The target is a Fic family protein from Euryarchaeota: MEEFTIEEIIGYHKEIIENSDFEGDQGQAGEFLNYGNLDFTIEFSNNYTDPFEKAAYLLHGIAKGHPFVQGNKRLAFLLSSLVLWRTPECYTIISSKEENDAFVREIAKGNKTFEEVTIWLRTIVKKEL

The starting design was a 63-residue minibinder: MSKRTFSKKIISYLFSLVVFLLFGLPDNEDEPDSKANFEYENLSPKQKAKTMKFVEFILEAQQ

Modelled complex:
């Protein structure tokens, strides 16, 4: 299963922030609220052998945990998508942009458990291979 | 350095994903344009360039 390093994840965060049009993102590439939360979340995610649990752990841990000043929901969604896409099955997310936005916002508010996120991810994907 | 070959369907998926990430999932609920249909074809030239750059970044990270 794909394992991320913290350096790779900071790289993704910088690309999200630097290429966004959102006013609040300016100057925030790689700016942490809680580096240790990110580091722990990444390291712990490597304990999962099920790609849906790994994807859910990253999505839940980053969107709710808020390790960066900005871009936590976007980064969390990207990382979960990459975990699923990089499987041998090549899972792609087929749910609507509106559903995805709404669900991820509920995660960030603390209204979804890890188990609920895992179940949701299983329902929103298609096997491409 | 070798690059993985991806089908046209997968490349299209990555473009759609990146458009959503960059323009369709704002952190702030007060952002003014929450109803725009974010399709790659409807983006400004500057937005298209940013999307292309990010897709390339994702693909190169797959080395």
């Amino acid at each position: 299963m794909e394992e991320f390093t913290i350096e790779e994840i900071i790289g993704y965060h910088k690309e999200i922030i630097e290429n966004s049009d959102f006013e609040g993102d300016q100057g925030q590439a790689g700016e942490f609220l809680n580096y240790g939360n990110l580091d722990f979340t990444i390291e712990f995610s490597n304990n999962y052998t099920d790609p849906f649990e790994k994807a859910a752990y990253l999505l839940h841990g980053i969107a709710k945990g808020h390790p960066f000043v900005q871009g936590n929901k976007r980064l969390a969604f990207l990382l979960s998508s990459l975990v699923l896409w990089r499987t041998p099955e090549c899972y792609t997310i087929i749910s609507s942009k509106e559903e995805n936005d709404a669900f991820v916002r509920e995660i960030a508010k603390g209204n979804k458990t890890f188990e609920e996120v895992t179940i949701w991810l299983r329902t929103i994907v298609k096997k491409e291979l | 350095m070798s690059k993985r070959t991806f089908s046209k369907k997968i490349i299209s998926y990555l473009f759609s994903l990146v458009v959503f990430l960059l323009f369709g999932l704002p952190d702030n609920e007060d952002e003014p344009d929450s109803k725009a249909n974010f399709e790659y074809e409807n983006l400004s030239p500057k937005q298209k360039a940013k999307t292309m750059k990010f897709v390339e970044f994702i693909l190169e990270a797959q080395q």

The binder laid two helices and a connecting loop across a mostly helical site. Its first helix covered a hydrophobic strip formed by target Phe77, Leu78 and Trp85, while its second ran along target Tyr12, Glu15 and Asn19. The loop reached a charged patch around target Lys73, Arg74 and Asp101. All structures and binding effects described here, however plausible, were computed rather than measured.

Each round made one or more changes to the current lead, the best binder up to that point.

## Round 1: Leu17His

Leu17, in the binder's first helix, rested against target Phe77 and Ser81. Replacing it with histidine was predicted to diminish binding. His17 kept both neighbours and added a hydrogen bond to the serine, which probably did not repay the cost of putting a polar ring on a hydrophobic surface.

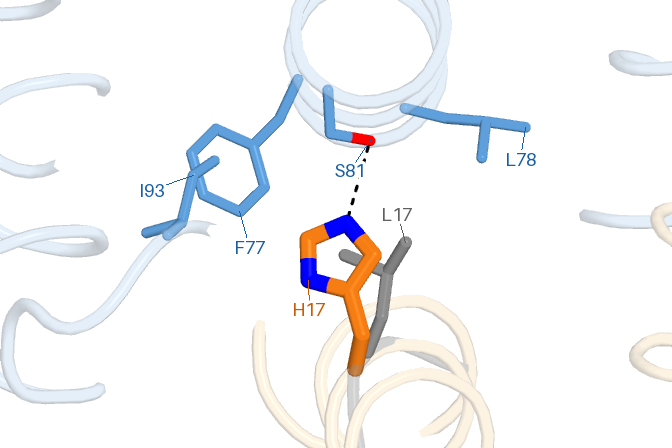
Leu17His beside target Phe77, Leu78 and Ser81, with the old side chain in gray, the new one in orange and target residues in blue. Dashes in these pictures mark polar contacts in a single prediction; the text goes by what most predictions agree on, which may be fewer bonds.

## Round 2: Tyr13Thr, Lys53Asn and Phe54Trp

Binder Tyr13 lay on target Thr92 and Ile93, Lys53 grazed target Glu15 and Asn19, and Phe54 sat against target Glu15, Ile16 and Leu78. Together, the changes were predicted to diminish binding. The variant could not be placed reliably on the target, so its contacts offer no explanation. Lost packing at position 13 and crowding at 54 are both possibilities.

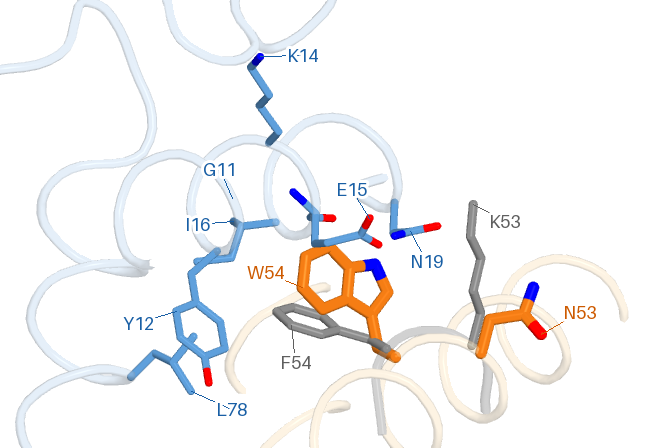
Phe54Trp and Lys53Asn near target Glu15, Ile16, Asn19 and Leu78, with the variant laid onto the earlier design's pose.

## Round 3: Leu25Gln and Lys50Ala

In the binder's loop, Leu25 touched target Arg74, Phe77 and Asp101. In its second helix, Lys50 met target Asn19 and formed a salt bridge with target Asp21. The pair left predicted binding about the same.

Gln25 only brushed the surface, and Ala50 kept the asparagine contact without the bridge. New contacts elsewhere, including a salt bridge from binder Lys53 to target Glu15, may have compensated.

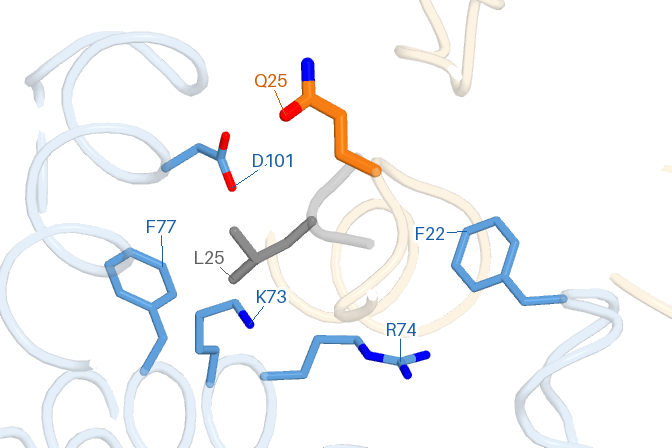
Leu25Gln among target Phe22, Arg74, Phe77 and Asp101.

## Round 4: Lys9Glu, Leu17Glu and Lys53Glu

Binder Lys9 paired with target Glu128, Leu17 lay on target Phe77 and Ser81, and Lys53 skimmed target Glu15 and Asn19. Turning all three into glutamate was predicted to diminish binding sharply. No dependable bound arrangement emerged. Burying a charge at position 17 is a likely cost, though the combination cannot establish that.

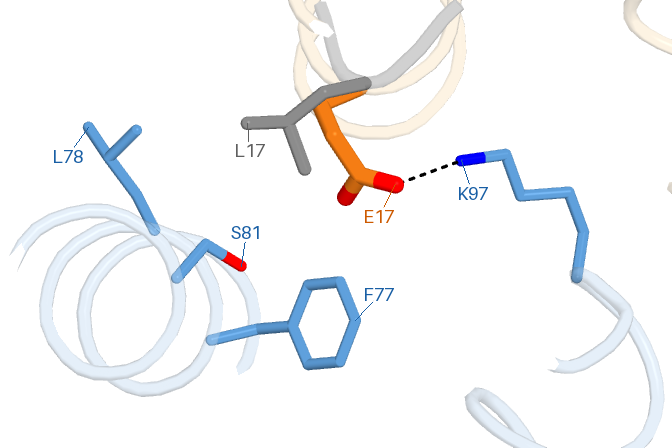
Leu17Glu with target Phe77, Leu78, Ser81 and Lys97.

## Round 5: Tyr13Phe

Binder Tyr13 packed against target Thr92 and Ile93 and hydrogen-bonded to the latter's backbone. Removing its hydroxyl made little difference to predicted binding. Phe13 lost the bond but kept the packing and also reached target Trp85, suggesting that the ring did most of the work.

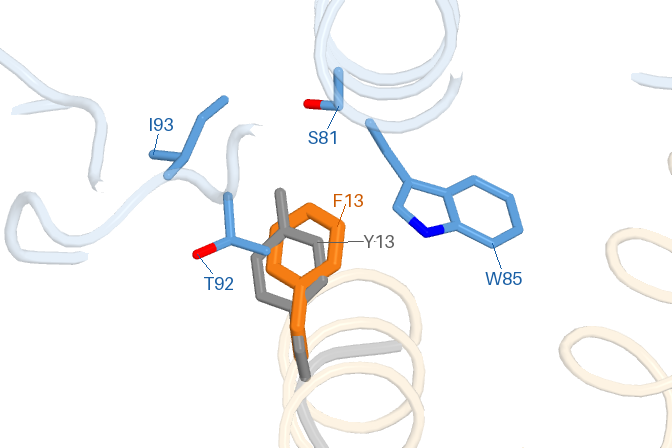
Tyr13Phe next to target Trp85, Thr92 and Ile93.

## Round 6: Tyr13Gln

The same binder tyrosine, lying along target Thr92 and Ile93, next became glutamine. The prediction was diminished binding. Gln13 touched and hydrogen-bonded to the threonine but lost the isoleucine. Set beside the phenylalanine result, this suggests that a broad aromatic face mattered more here than a hydrogen bond.

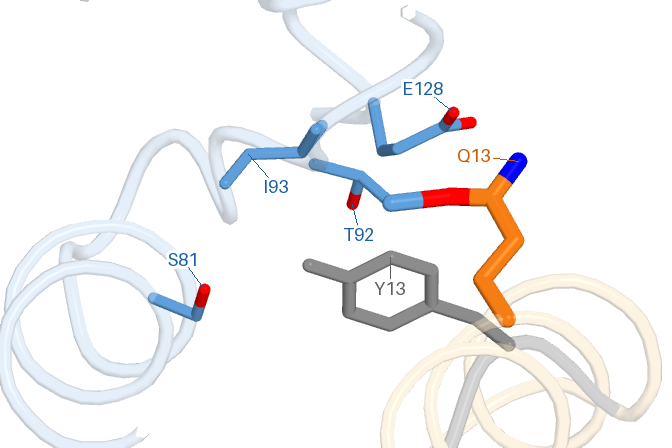
Tyr13Gln with target Ser81, Thr92, Ile93 and Glu128.

## Round 7: Gln62Asn

Near the end of the binder's second helix, Gln62 leaned on target Trp85 and Arg86 and hydrogen-bonded to the arginine. Shortening it to asparagine was predicted to boost binding, and this variant replaced the starting design as the current lead.

Asn62 kept the tryptophan contact and the bond to the arginine, and added a hydrogen bond to target Tyr12. The shorter side chain probably placed its amide where both partners could reach it.

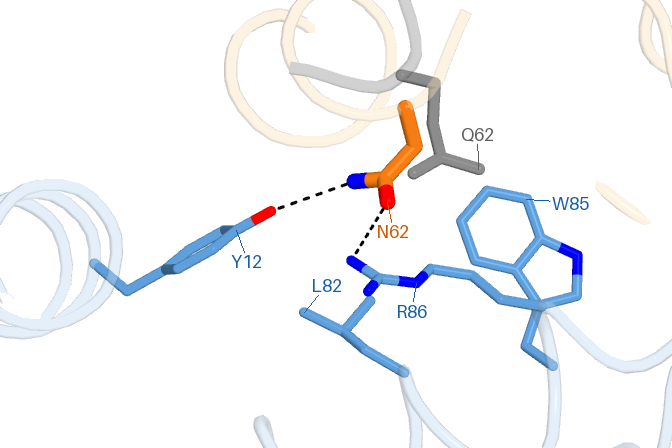
Gln62Asn among target Tyr12, Leu82, Trp85 and Arg86.

## Round 8: Leu17Thr, Phe23Ile and Phe57His

Binder Leu17 contacted target Phe77 and Ser81, Phe23 met target Asp21, and Phe57 covered target Gly11, Tyr12 and Glu15. Predicted binding was greatly diminished by this set.

Thr17 scarcely reached target Ser81, Ile23 only grazed target Phe22, and His57 retained just the glutamate, now with a hydrogen bond. Packing had thinned at all three positions, which may explain the size of the loss.

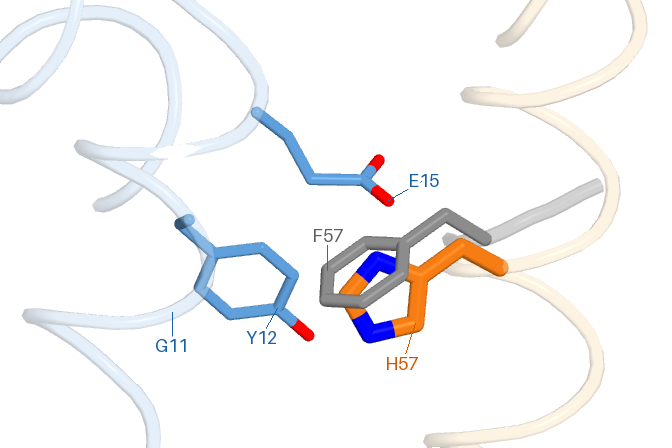
Phe57His over target Gly11, Tyr12 and Glu15.

## Round 9: Lys50His and Phe57Asn

Binder Lys50 touched target Asn19 and paired with target Asp21, while Phe57 spanned target Gly11, Tyr12 and Glu15. Changing both was predicted to diminish binding steeply.

His50 lost the salt bridge, Asn57 kept only a hydrogen bond to the glutamate, and binder Asn62 let go of target Tyr12. Since losing that bridge had been tolerated in round 3, suspicion falls on the missing packing at position 57, although neither change was tested alone.

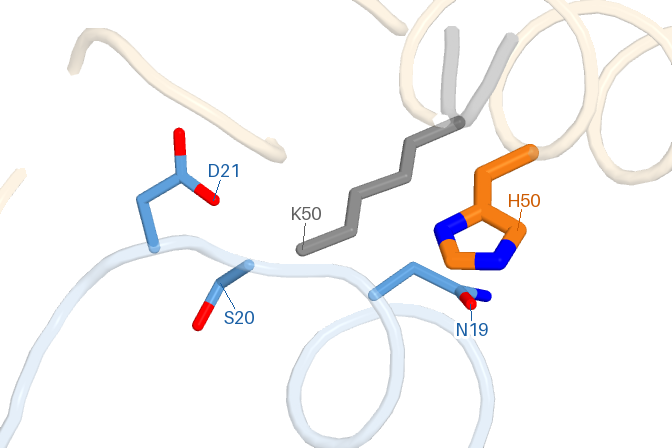
Lys50His beside target Asn19, Ser20 and Asp21.

## Round 10: Phe23Arg and Asn62Asp

Binder Phe23 rested on target Asp21, and Asn62 hydrogen-bonded to target Tyr12 and Arg86 while touching target Trp85. The charged replacements were predicted to diminish binding.

Both formed salt bridges, Arg23 with target Asp21 and Asp62 with target Arg86, but the ring's packing and the bond to the tyrosine disappeared. Charged groups must shed water to pair up, so the bridges may have returned less than the contacts they replaced.

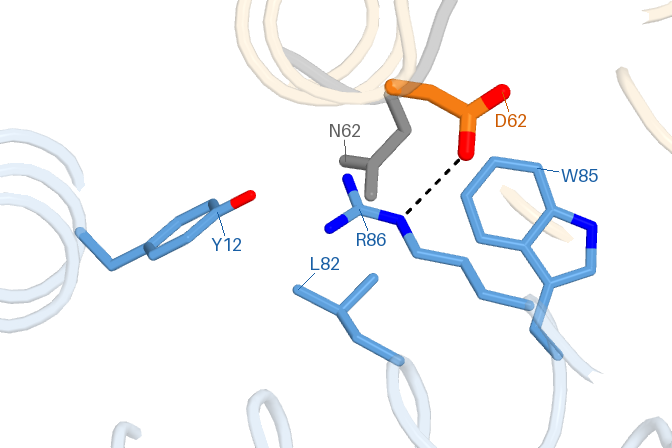
Asn62Asp with target Tyr12, Trp85 and Arg86.

## Round 11: Leu17Phe and Ala61Leu

Binder Leu17 sat against target Phe77 and Ser81, and Ala61 just reached target Tyr12. Enlarging both was predicted to diminish binding severely. The binder's placement became too uncertain to read contacts from. Crowding is a reasonable guess, since even a hydrophobic side chain has to fit the space available.

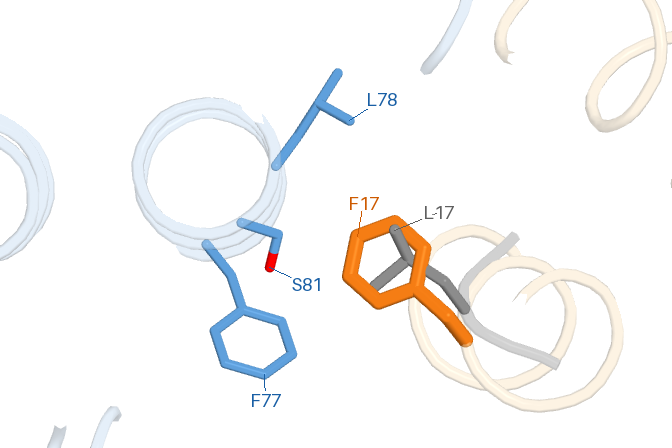
Leu17Phe near target Phe77, Leu78 and Ser81.

## Round 12: Lys9Thr

Binder Lys9 formed a salt bridge with target Glu128 but also sat near the positive charge of target Lys126. With threonine there, predicted binding was essentially unchanged. Thr9 made only glancing contact with the glutamate, so losing an attraction and a repulsion together may have balanced out.

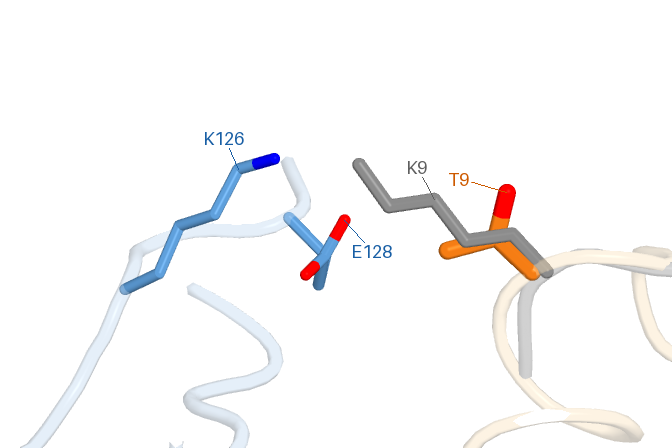
Lys9Thr alongside target Lys126 and Glu128.

## Round 13: Val19Asp

Val19, in the binder's first helix, had only a faint contact with target Lys97. Aspartate at this position was predicted to diminish binding. Asp19 found no lasting partner, and the contacts do not explain the loss. Aspartate is a poor helix former, so the cost may have been within the binder itself.

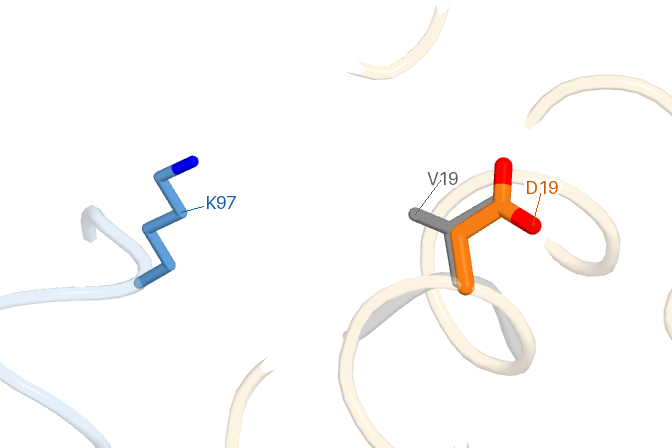
Val19Asp near target Lys97.

## Round 14: Ile10Glu, Asp33Lys and Phe54Val

Binder Ile10 lay against target Trp85 and Cys90, Asp33 in the loop had no steady partner, and Phe54 pressed on target Glu15 and Ile16. The combination was predicted to boost binding, and all three changes joined Asn62 in the current lead.

Glu10 hydrogen-bonded to target Trp85, Lys33 formed a salt bridge with target Asp101, and Val54 fitted against target Glu15 and Asn19. Binder Ile58 also gained contact with target Tyr12. The new charge pair or a closer fit of the second helix could account for the gain, but their shares cannot be separated.

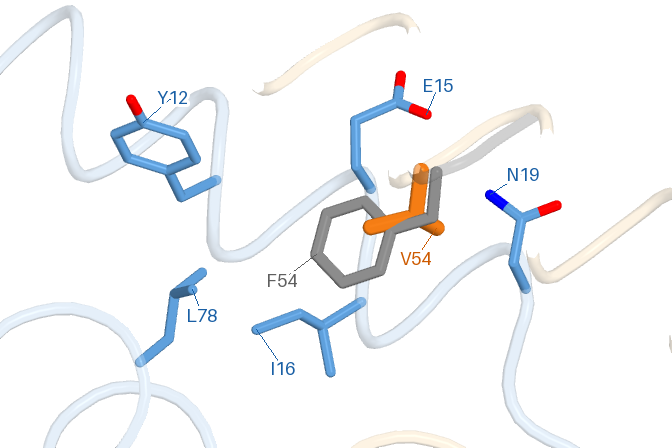
Phe54Val among target Glu15, Ile16, Asn19 and Leu78.

## Round 15: Asp27Leu and Val54Ser

Asp27, in the binder's loop, formed salt bridges with target Lys73 and Arg74 and bonded to the backbone of target Gly71, despite the nearby negative charge of target Asp25. Binder Val54 touched target Glu15 and Asn19. These changes diminished predicted binding.

Leu27 packed against target Arg74, Phe77 and Val104, and Ser54 hydrogen-bonded to the valine's former neighbours. The new contacts probably could not replace the loop's charged network, though the serine may have carried its own cost.

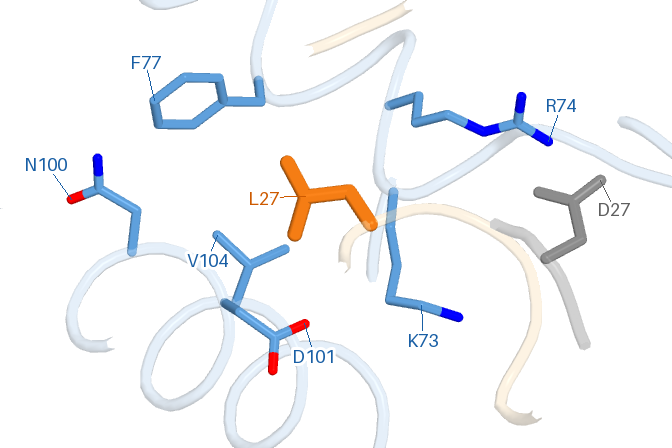
Asp27Leu near target Lys73, Arg74, Phe77 and Val104, with the old binder laid onto the new pose.

## Round 16: Leu25Met and Ala61Gln

In the current lead, Leu25 contacted target Lys73, Arg74 and Asp101, while Ala61 hardly reached target Glu8 and Tyr12. Lengthening both was predicted to boost binding, and the pair was carried forward.

Met25 lay across target Lys73, Arg74, Phe77 and Val104, and its backbone hydrogen-bonded to the arginine. Gln61 made fuller contact with target Glu8 and Tyr12. Either or both may have helped by filling space that the shorter residues left open.

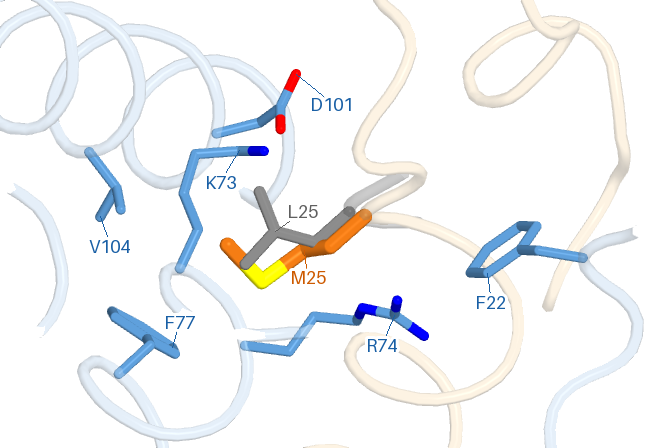
Leu25Met among target Lys73, Arg74, Phe77 and Val104.

## Round 17: Leu21Tyr

Leu21, in the binder's first helix, nestled among target Arg74, Phe77 and Leu78. This single change was predicted to diminish binding by a wide margin.

Tyr21 hydrogen-bonded to target Ser81 and the backbone of target Phe77, but lost the arginine. Binder Leu17 and Met25 both came away from that phenylalanine, suggesting that the bulky ring disrupted the surrounding packing.

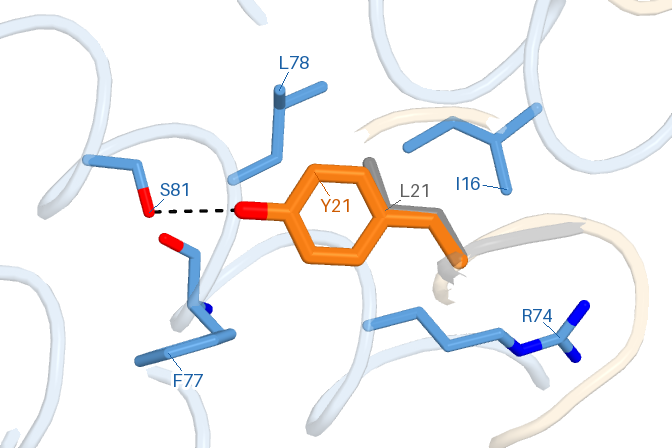
Leu21Tyr with target Arg74, Phe77, Leu78 and Ser81.

## Round 18: Phe6Leu, Glu10Asp and Ile58Glu

Binder Phe6 leaned on target Trp85, Glu10 hydrogen-bonded to it, and Ile58 touched target Tyr12. Diminished binding was predicted for the trio.

Leu6 and Asp10 both contacted the tryptophan, but without the hydrogen bond. Glu58 bonded to target Tyr12, paired with target Arg86 and lay against target Leu82. A partly buried charge or a looser hold on the tryptophan could have outweighed those gains.

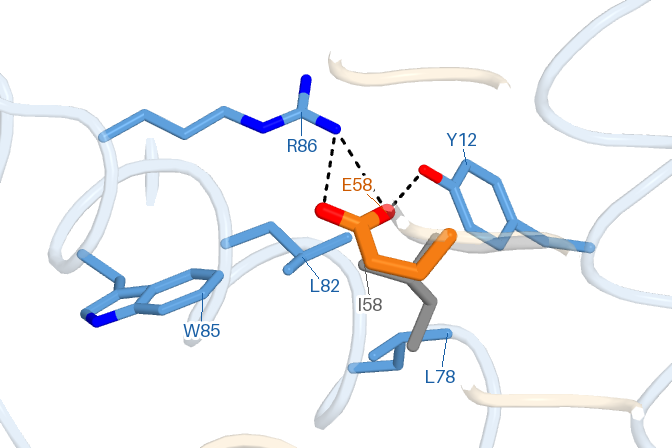
Ile58Glu among target Tyr12, Leu82, Trp85 and Arg86.

## Round 19: Lys35Ala and Phe57Lys

Lys35, in the binder's loop, had no persistent contact with the target, while Phe57 covered target Gly11, Tyr12 and Glu15. Predicted binding held about level, and the current lead stayed in place.

Ala35 likewise found no partner, and Lys57 kept the ring's packing partners. Lysine's long hydrocarbon stem apparently stood in for the ring in a way that histidine and asparagine had not.

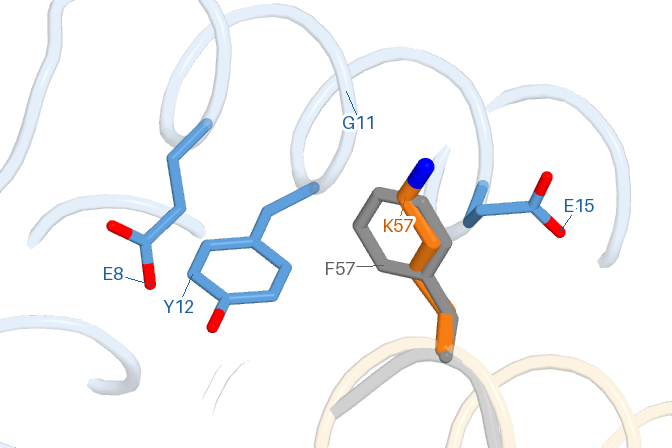
Phe57Lys over target Glu8, Gly11, Tyr12 and Glu15.

## The best design and its lessons

The best design overall came from round 16. It carried Ile10Glu, Leu25Met, Asp33Lys, Phe54Val, Ala61Gln and Gln62Asn, which together were predicted to boost binding greatly over the start, with a confidently modelled interface.

Its sequence was: MSKRTFSKKEISYLFSLVVFLLFGMPDNEDEPKSKANFEYENLSPKQKAKTMKVVEFILEQNQ

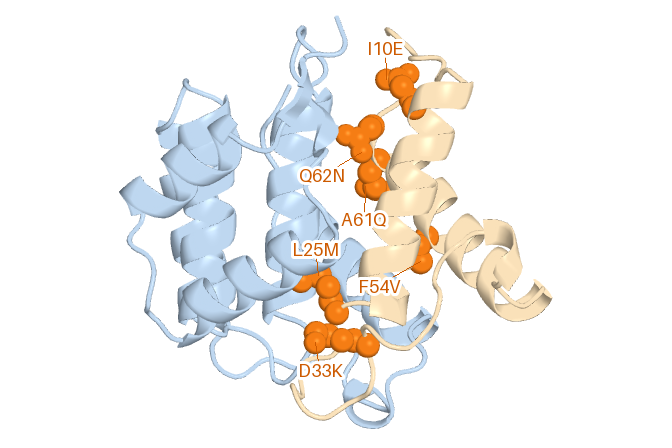
The whole final complex, with the target in pale blue, the binder in pale orange and side chains that differ from the start as orange spheres.

The predictions favor a snug hydrophobic centre, with leucines at binder positions 17 and 21 against target Phe77 and an aromatic ring at position 13 beside target Thr92. In the binder's loop, they favor Asp27 facing target Lys73 and Arg74, a flexible Met25, and Lys33 opposite target Asp101, though all of these were judged only in combination with other changes.

Along the binder's second helix, the clearest preference is for a short, neutral amide at position 62, linking target Tyr12 and Arg86. Grouped changes also point to a compact hydrophobic residue at 54, glutamine at 61, and a side chain at 57 able to lie across target Gly11 and Tyr12, whether phenylalanine or lysine.

The predictions argue against polar or oversized residues in the hydrophobic centre, aspartate at binder position 19, and giving up packing for a hydrogen bond. At binder positions 13, 17 and 21, single changes made new hydrogen bonds and were still predicted to diminish binding.